Side-chain replacements in a nanobody against glycine cleavage system H protein

The target is glycine cleavage system H protein: MSRYFTEDHEWVDVDGDIGTVGISEYAQSQLGDIVFVDVPEDGKALSKGDEAAVVESVKAASDVYSPVSGNVLEGNSQLADDPSLVNSDAEGEGWFFKITLSDPSELETLMDETAYEAFVAKL

The starting binder is a nanobody (VHH): QLQLVESGGGLVQAGGSMRLSCAASRNFNIREMGWHRQAPGKQRELVAKIHYEITNYADSVKGRFTISRDNTKNTVYLQMNSLKVEDTAVYYCAAKLPLSRDLYWGQGTQVTVSS

Structure prediction before any mutation:
């Protein structure tokens, strides 16, 4: 299992051909209290960089872009009932959706954790 | 505040080319940059946008227009080739910051394509 990050603060954990996507701890801290999450429908086709989900806090709303191309396997149904899970466990149980990767080479353009930590430190 | 300054507009004959530039006033992480246009009596429409290396174009400009971005200068460009009279409009630079859906707009630059 390997984790990658975008400059838009999405993460993807890859296990085989399945990616799990969420937003980073940094992103949730900047957004504040999350009150609503809209995850993509099962089977939706996404290209890298597509608007895949929406996260809303008391301060703002943001699009969540897909870091990879593929077909959505499932959205995290827990977020409809408990969007605060994104605040409390952004990089664990607060995942947004799972996707079957159609182009694994796209991972080569993303940051690993060390690169992402350096990126965030400069912000 | 983020400010966007367009340049490069003007008058050009049909079939000609023109390059627009838009510079952001400060260097910080801009998620997305792009170009919209508004012809007289029409609604403003997306022309092209770029996020990282991922580009999107309106169907009416595909194959004729190219968007590119220079992150070292925090600048986006629109190369417009094979211009048509229908491309006449005010062209606006737009930017979107991370963790927000709000768009920031430039003041616009006029592009006039004569036959």
């Amino acid at each position: 299992m390997s984790r990658y990050f975008t400059e838009d603060h999405e993460w993807v954990d890859v296990d085989g051909d399945i990616g799990t996507v969420g937003i980073s701890e940094y992103a949730q801290s900047q957004l504040g209290d999350i009150v609503f999450v809209d995850v993509p429908e099962d089977g939706k086709a996404l290209s890298k960089g597509d608007e895949a989900a929406v996260v809303e806090s008391v301060k703002a709303a943001s699009d969540v872009y897909s870091p990879v191309s593929g077909n959505v396997l499932e959205g995290n149904s827990q977020l409809a009932d408990d969007p605060s899970l994104v605040n409390s466990d952004a990089e664990g149980e607060g995942w947004f959706f799972k996707i079957t990767l159609s182009d694994p080479s796209e991972l080569e353009t993303l940051m690993d954790e060390t690169a992402y930590e350096a990126f965030v430190a400069k912000l | 505040q983020l400010q966007l300054v367009e340049s490069g507009g003007g008058l050009v004959q049909a079939g000609g080319s023109m390059r627009l530039s838009c510079a952001a006033s400060r260097n910080f992480n801009i998620r997305e940059m792009g170009w919209h246009r508004q012809a007289p009596g029409k609604q403003r429409e997306l022309v092209a946008k770029i996020h990282y290396e991922i580009t999107n174009y309106a169907d009416s400009v595909k194959g004729r227009f190219t968007i590119s971005r220079d992150n070292t200068k925090n600048t986006v460009y629109l190369q417009m080739n094979s211009l048509k009279v229908e491309d006449t409009a005010v062209y606006y630079c737009a930017a979107k910051l991370p963790l927000s859906r709000d768009l920031y707009w430039g003041q616009g630059t006029q592009v006039t394509v004569s036959s």

Residues are numbered sequentially along each chain, not by an antibody scheme. All structures and binding changes here are computed predictions, not laboratory observations.

The target site combines an acidic, polar patch (D8, S62, D63, Y65), exposed strand backbone at A61, and a more hydrophobic patch where H9 meets helix residues A27, Q30 and L31. The binder reaches it with N29 and R31 in CDR1, H51 and Y52 in CDR2, and L99 and R101 in CDR3. Each mutant is made from, and compared with, the current lead, initially the starting binder.

L99D puts aspartate in place of the binder leucine that rests against target H9, A27, Q30 and L31. The predicted effect is weaker binding. No reliable pose emerges, but a carboxylate would presumably be costly to strip of water against this patch.

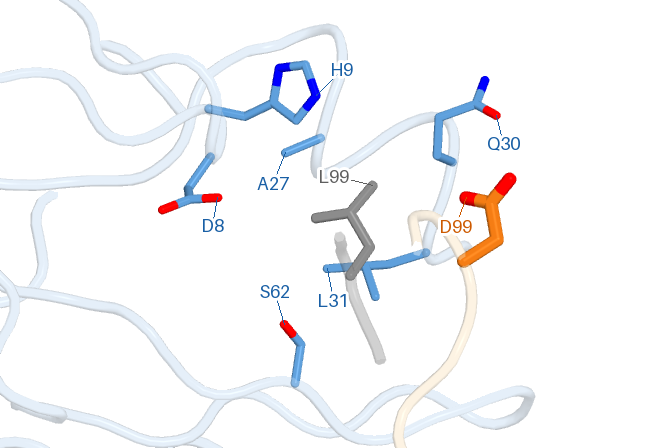
L99D laid onto the earlier pose near target H9, A27, Q30 and L31, with the old side chain gray, the new one orange and target residues blue. Dashes in these pictures mark polar contacts in a single prediction; a bond that most other predictions lack is treated as absent in the text.

L99I offers the same four target residues an isomer of leucine. It is predicted to be strongly unfavorable for binding. Its contacts are uncertain, though isoleucine branches closer to the backbone, suggesting that shape matters as well as hydrophobicity.

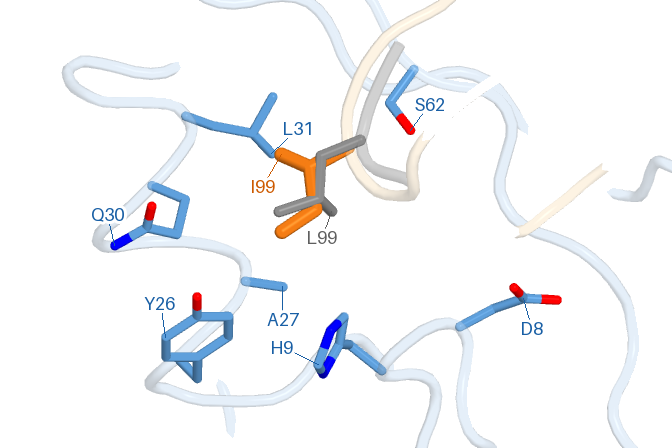
L99I beside target H9, Y26, A27, Q30 and L31.

L99V shortens the side chain that meets target H9 and the helix. The binder is now predicted to bind much less readily. Without a dependable pose, one can only infer that valine shares isoleucine's awkward branching and also lacks reach.

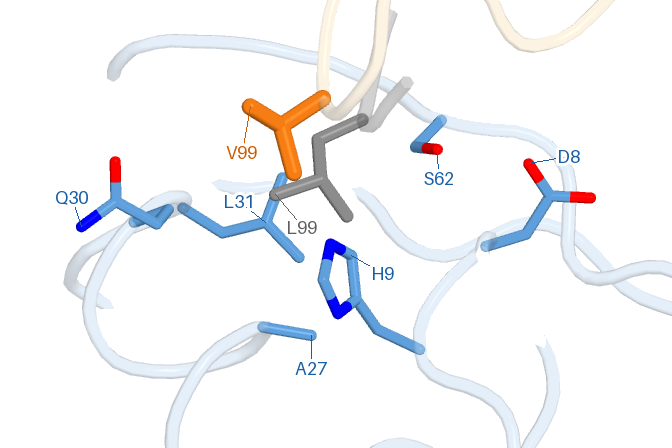
L99V beside target H9, A27, Q30 and L31.

R101T replaces the CDR3 arginine that lies along target A61, S62 and D63, making a backbone-to-backbone hydrogen bond with A61 and a salt bridge with D63. With threonine installed, the binder is expected to prove inferior. Its placement is unresolved, but threonine may be too short to engage D63 well.

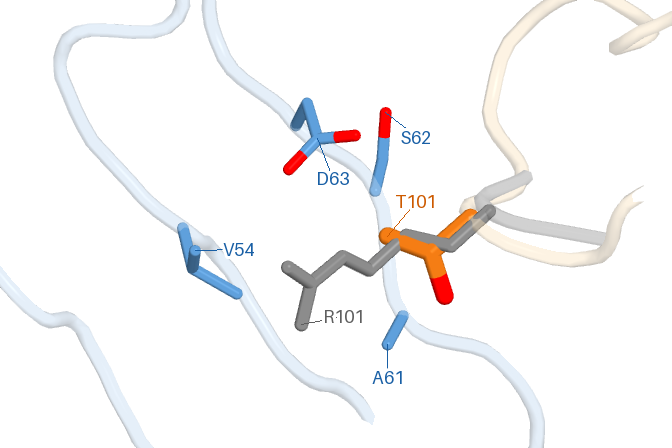
R101T beside target V54, A61, S62 and D63.

E32K and R101K come together. Binder E32 in CDR1 only grazes target Y65, while R101 pairs with target D63. The predicted effect is much weaker binding. No trustworthy pose results. Keeping a positive charge at 101 does not protect this mutant, although neither lysine can be blamed separately.

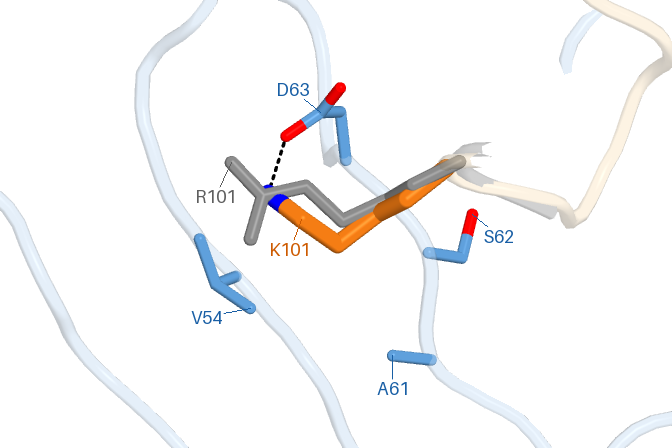
R101K beside target V54, A61, S62 and D63.

S100R enlarges a CDR3 serine that just brushes target A61 and S62. It is computed to be unfavorable for binding. The model offers no firm contacts to explain this; a bulky residue between binder L99 and R101 might disturb how they sit.

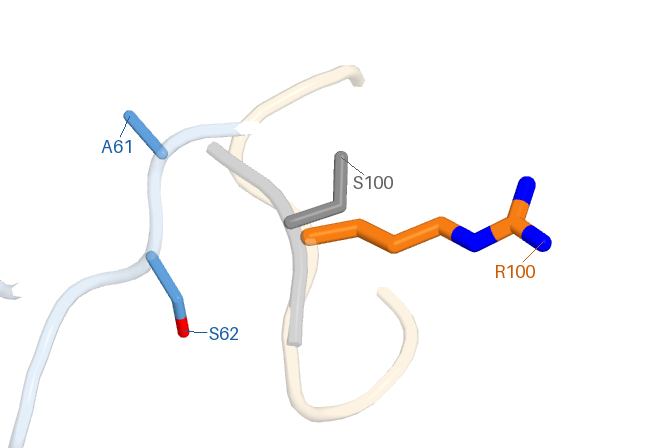
S100R beside target A61 and S62.

R31M replaces the CDR1 arginine that lies against target D8 and Y65, forms a salt bridge with D8, and hydrogen-bonds to S62 and the D63 backbone. The binder is now predicted to bind far less readily. Its geometry is uncertain, but methionine cannot donate hydrogen bonds, which probably suits this polar patch poorly.

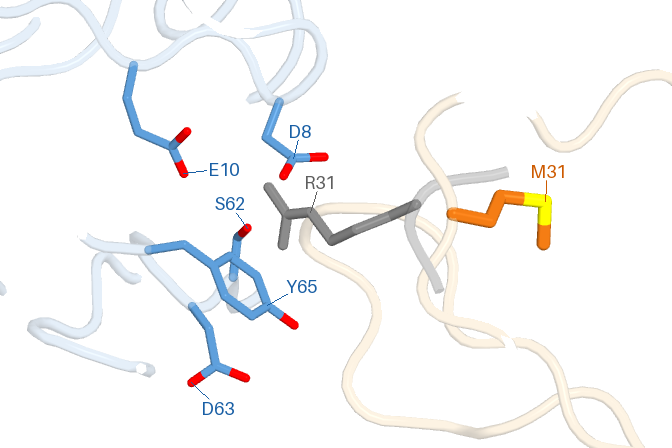
R31M laid onto the earlier pose near target D8, S62, D63 and Y65.

R31K with L99H changes both the arginine at target D8 and the leucine against the target helix. With both installed, the binder is expected to be markedly inferior. No convincing pose is found. Lysine may miss arginine's hydrogen-bond geometry, and histidine may be too polar for leucine's place, but their effects cannot be separated.

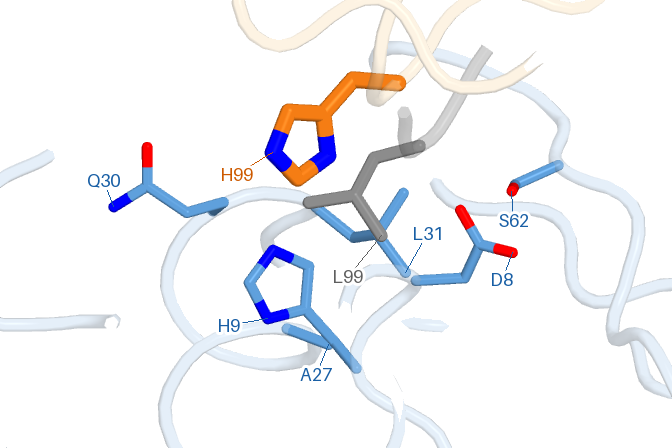
L99H laid onto the earlier pose near target H9, A27, Q30 and L31.

R31W puts an indole where arginine contacts target D8, S62, D63 and Y65. Binding is predicted to get weaker. The new contacts cannot be assigned, though a large, rigid ring plausibly struggles to aim its single donor at D8.

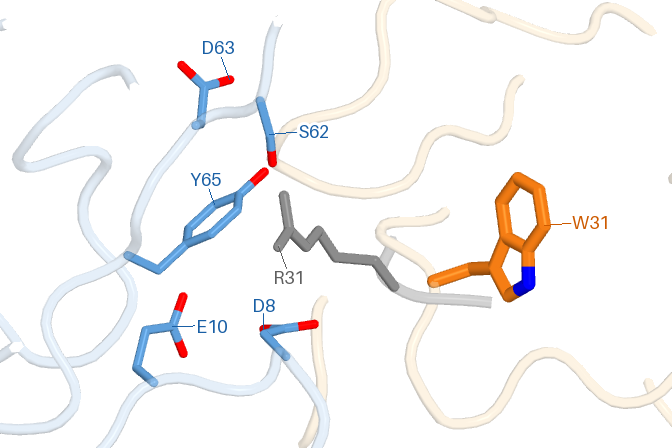
R31W laid onto the earlier pose near target D8, S62, D63 and Y65.

Y52I replaces the CDR2 tyrosine that leans on target E7 and D8, hydrogen-bonding to both backbones and to the D8 side chain. It is predicted to be roughly neutral for binding and is not carried forward. Isoleucine makes only glancing contact with D8, so the tyrosine's bonds seem to add little net benefit, perhaps because water can satisfy the same groups.

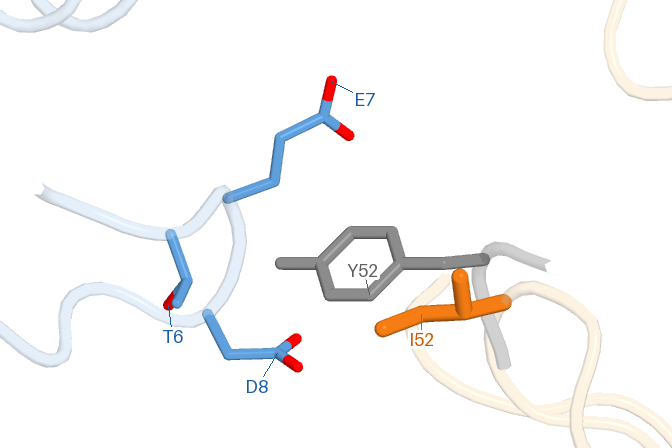
Y52I beside target T6, E7 and D8.

R31Y and R101E replace the arginines that form salt bridges with target D8 and D63, respectively. The modelled binder now binds much less readily and has no well-defined pose. Glutamate could repel D63, and the tyrosine ring could fit poorly near D8; either or both may be responsible.

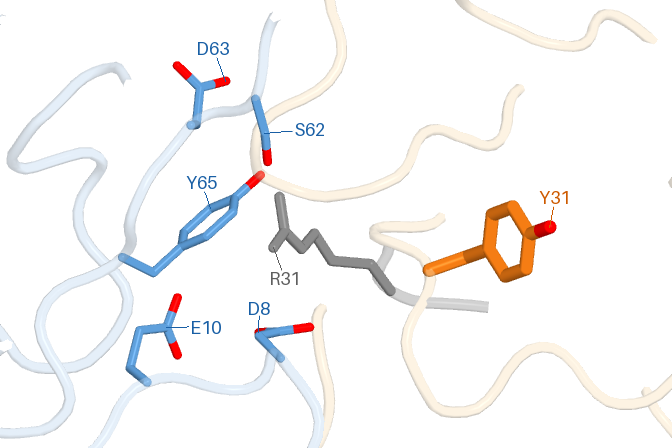
R31Y laid onto the earlier pose near target D8, S62, D63 and Y65.

R101Y puts an aromatic ring in place of the arginine running along target A61 to D63. It is expected to give an inferior binder, so the starting sequence remains the current lead. The arrangement is uncertain, but the ring may be too bulky to engage this strand well.

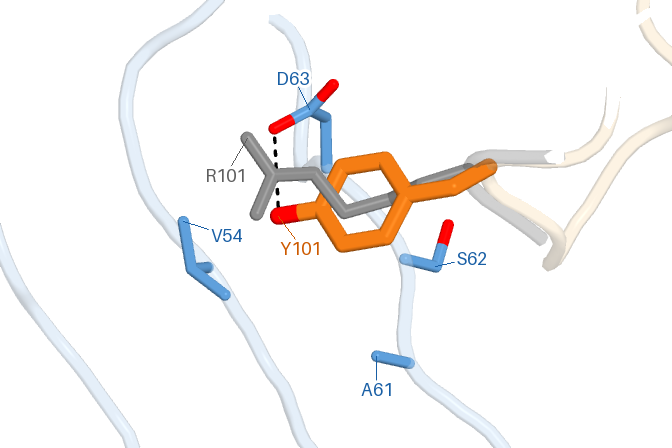
R101Y beside target V54, A61, S62 and D63.

R31Q substitutes a neutral amide for the arginine touching target D8, S62, D63 and Y65. The predicted effect is much stronger binding, and this mutant becomes the current lead. Glutamine rests against D8 and Y65 and hydrogen-bonds to both. The salt bridge is therefore dispensable in the model: what seems to matter is a modestly sized polar group that can place its hydrogen bonds well.

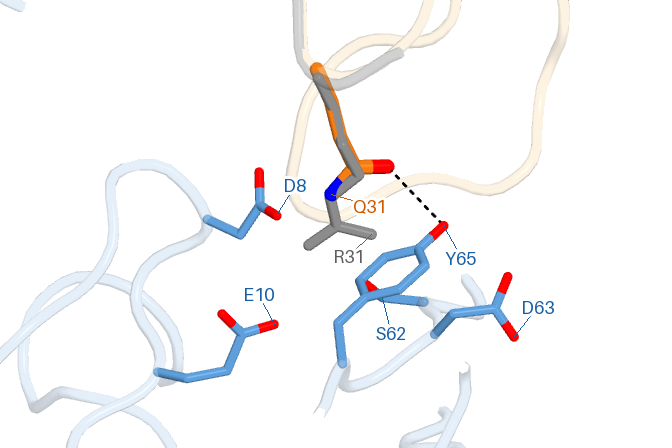
R31Q beside target D8, S62, D63 and Y65.

Y52G and R101N are made together, with Q31 retained. In the current lead, binder Y52 hydrogen-bonds to target E7 and D8, while R101 touches target V54 and A61, pairs with the A61 backbone and forms a salt bridge with D63. The combination is computed to be favorable for binding and becomes the current lead. Glycine makes no lasting target contact, and binder N29 loses its contact with target F119. Asparagine keeps the A61 backbone bond, lies along A61 to D63, and hydrogen-bonds to both the backbone and side chain of D63. That close fit could explain the gain, but glycine may also relax CDR2, so neither earns sole credit.

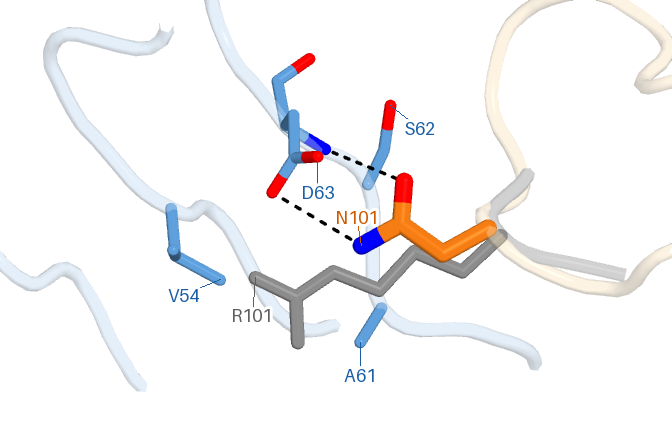
R101N beside target V54, A61, S62 and D63.

I54S and N101S replace a CDR2 isoleucine that skims target K48 and the asparagine bonded to target A61 and D63. The binder is now predicted to bind less readily, and neither replacement is kept. S54 touches target G49 and hydrogen-bonds to D50, while S101 has only a hydrogen bond to the A61 backbone. Binder N29 and H51 gain bonds to the backbones of target E7 and G49, respectively, but binder E32 comes close to the like-charged target E51. That repulsion and the lost D63 bonds may outweigh the additions.

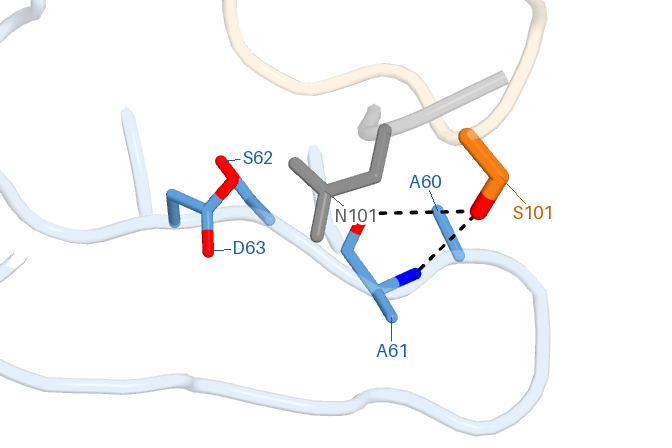
N101S beside target A60, A61, S62 and D63.

N101Y alone replaces the asparagine that holds target A61 and D63. With tyrosine installed, the binder is expected to prove far inferior. Tyrosine still lies along A61 to D63 and hydrogen-bonds to the D63 side chain, but the bonds to the A61 and D63 backbones disappear. This suggests that covering the strand is no substitute for bonding to its backbone.

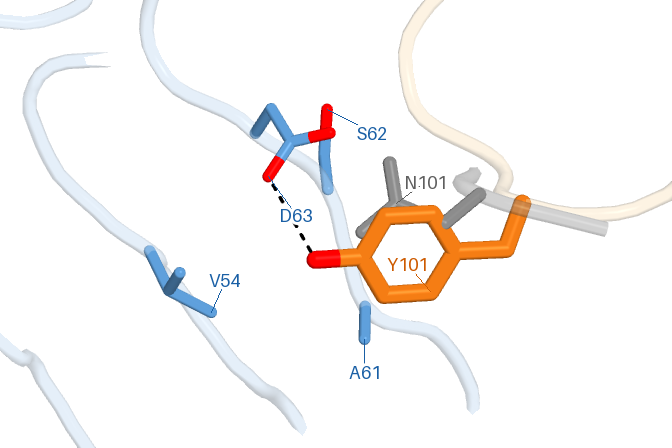
N101Y beside target V54, A61, S62 and D63.

The best design overall carries R31Q, Y52G and R101N: QLQLVESGGGLVQAGGSMRLSCAASRNFNIQEMGWHRQAPGKQRELVAKIHGEITNYADSVKGRFTISRDNTKNTVYLQMNSLKVEDTAVYYCAAKLPLSNDLYWGQGTQVTVSS

It is predicted to bind far better than the starting binder, with moderate confidence in the modelled interface.

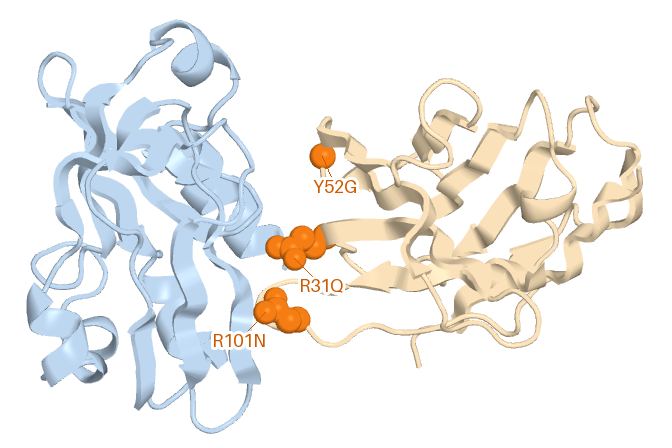
The whole final complex, with the target pale blue, the binder pale orange and the side chains that differ from the start as orange spheres.

The predictions favor a binder built around three positions: leucine at 99 against target H9 and the helix, glutamine at 31 hydrogen-bonding to target D8, and asparagine at 101 bonding to the target strand at A61 and D63. Around them, binder H51 contacts target D8 and Y65, binder K49 and K96 form salt bridges with target E51 and D63, and binder N29 rests on target L123, although no mutant tests these roles. Position 52 appears not to need a large side chain, and glycine is tolerated there alongside N101.

The predictions disfavor charge or branching near the backbone at 99, methionine or aromatic rings at 31, arginine at 100, and threonine or tyrosine at 101. Although the site is acidic, they favor well-placed neutral amides at 31 and 101 over the starting pair of arginines.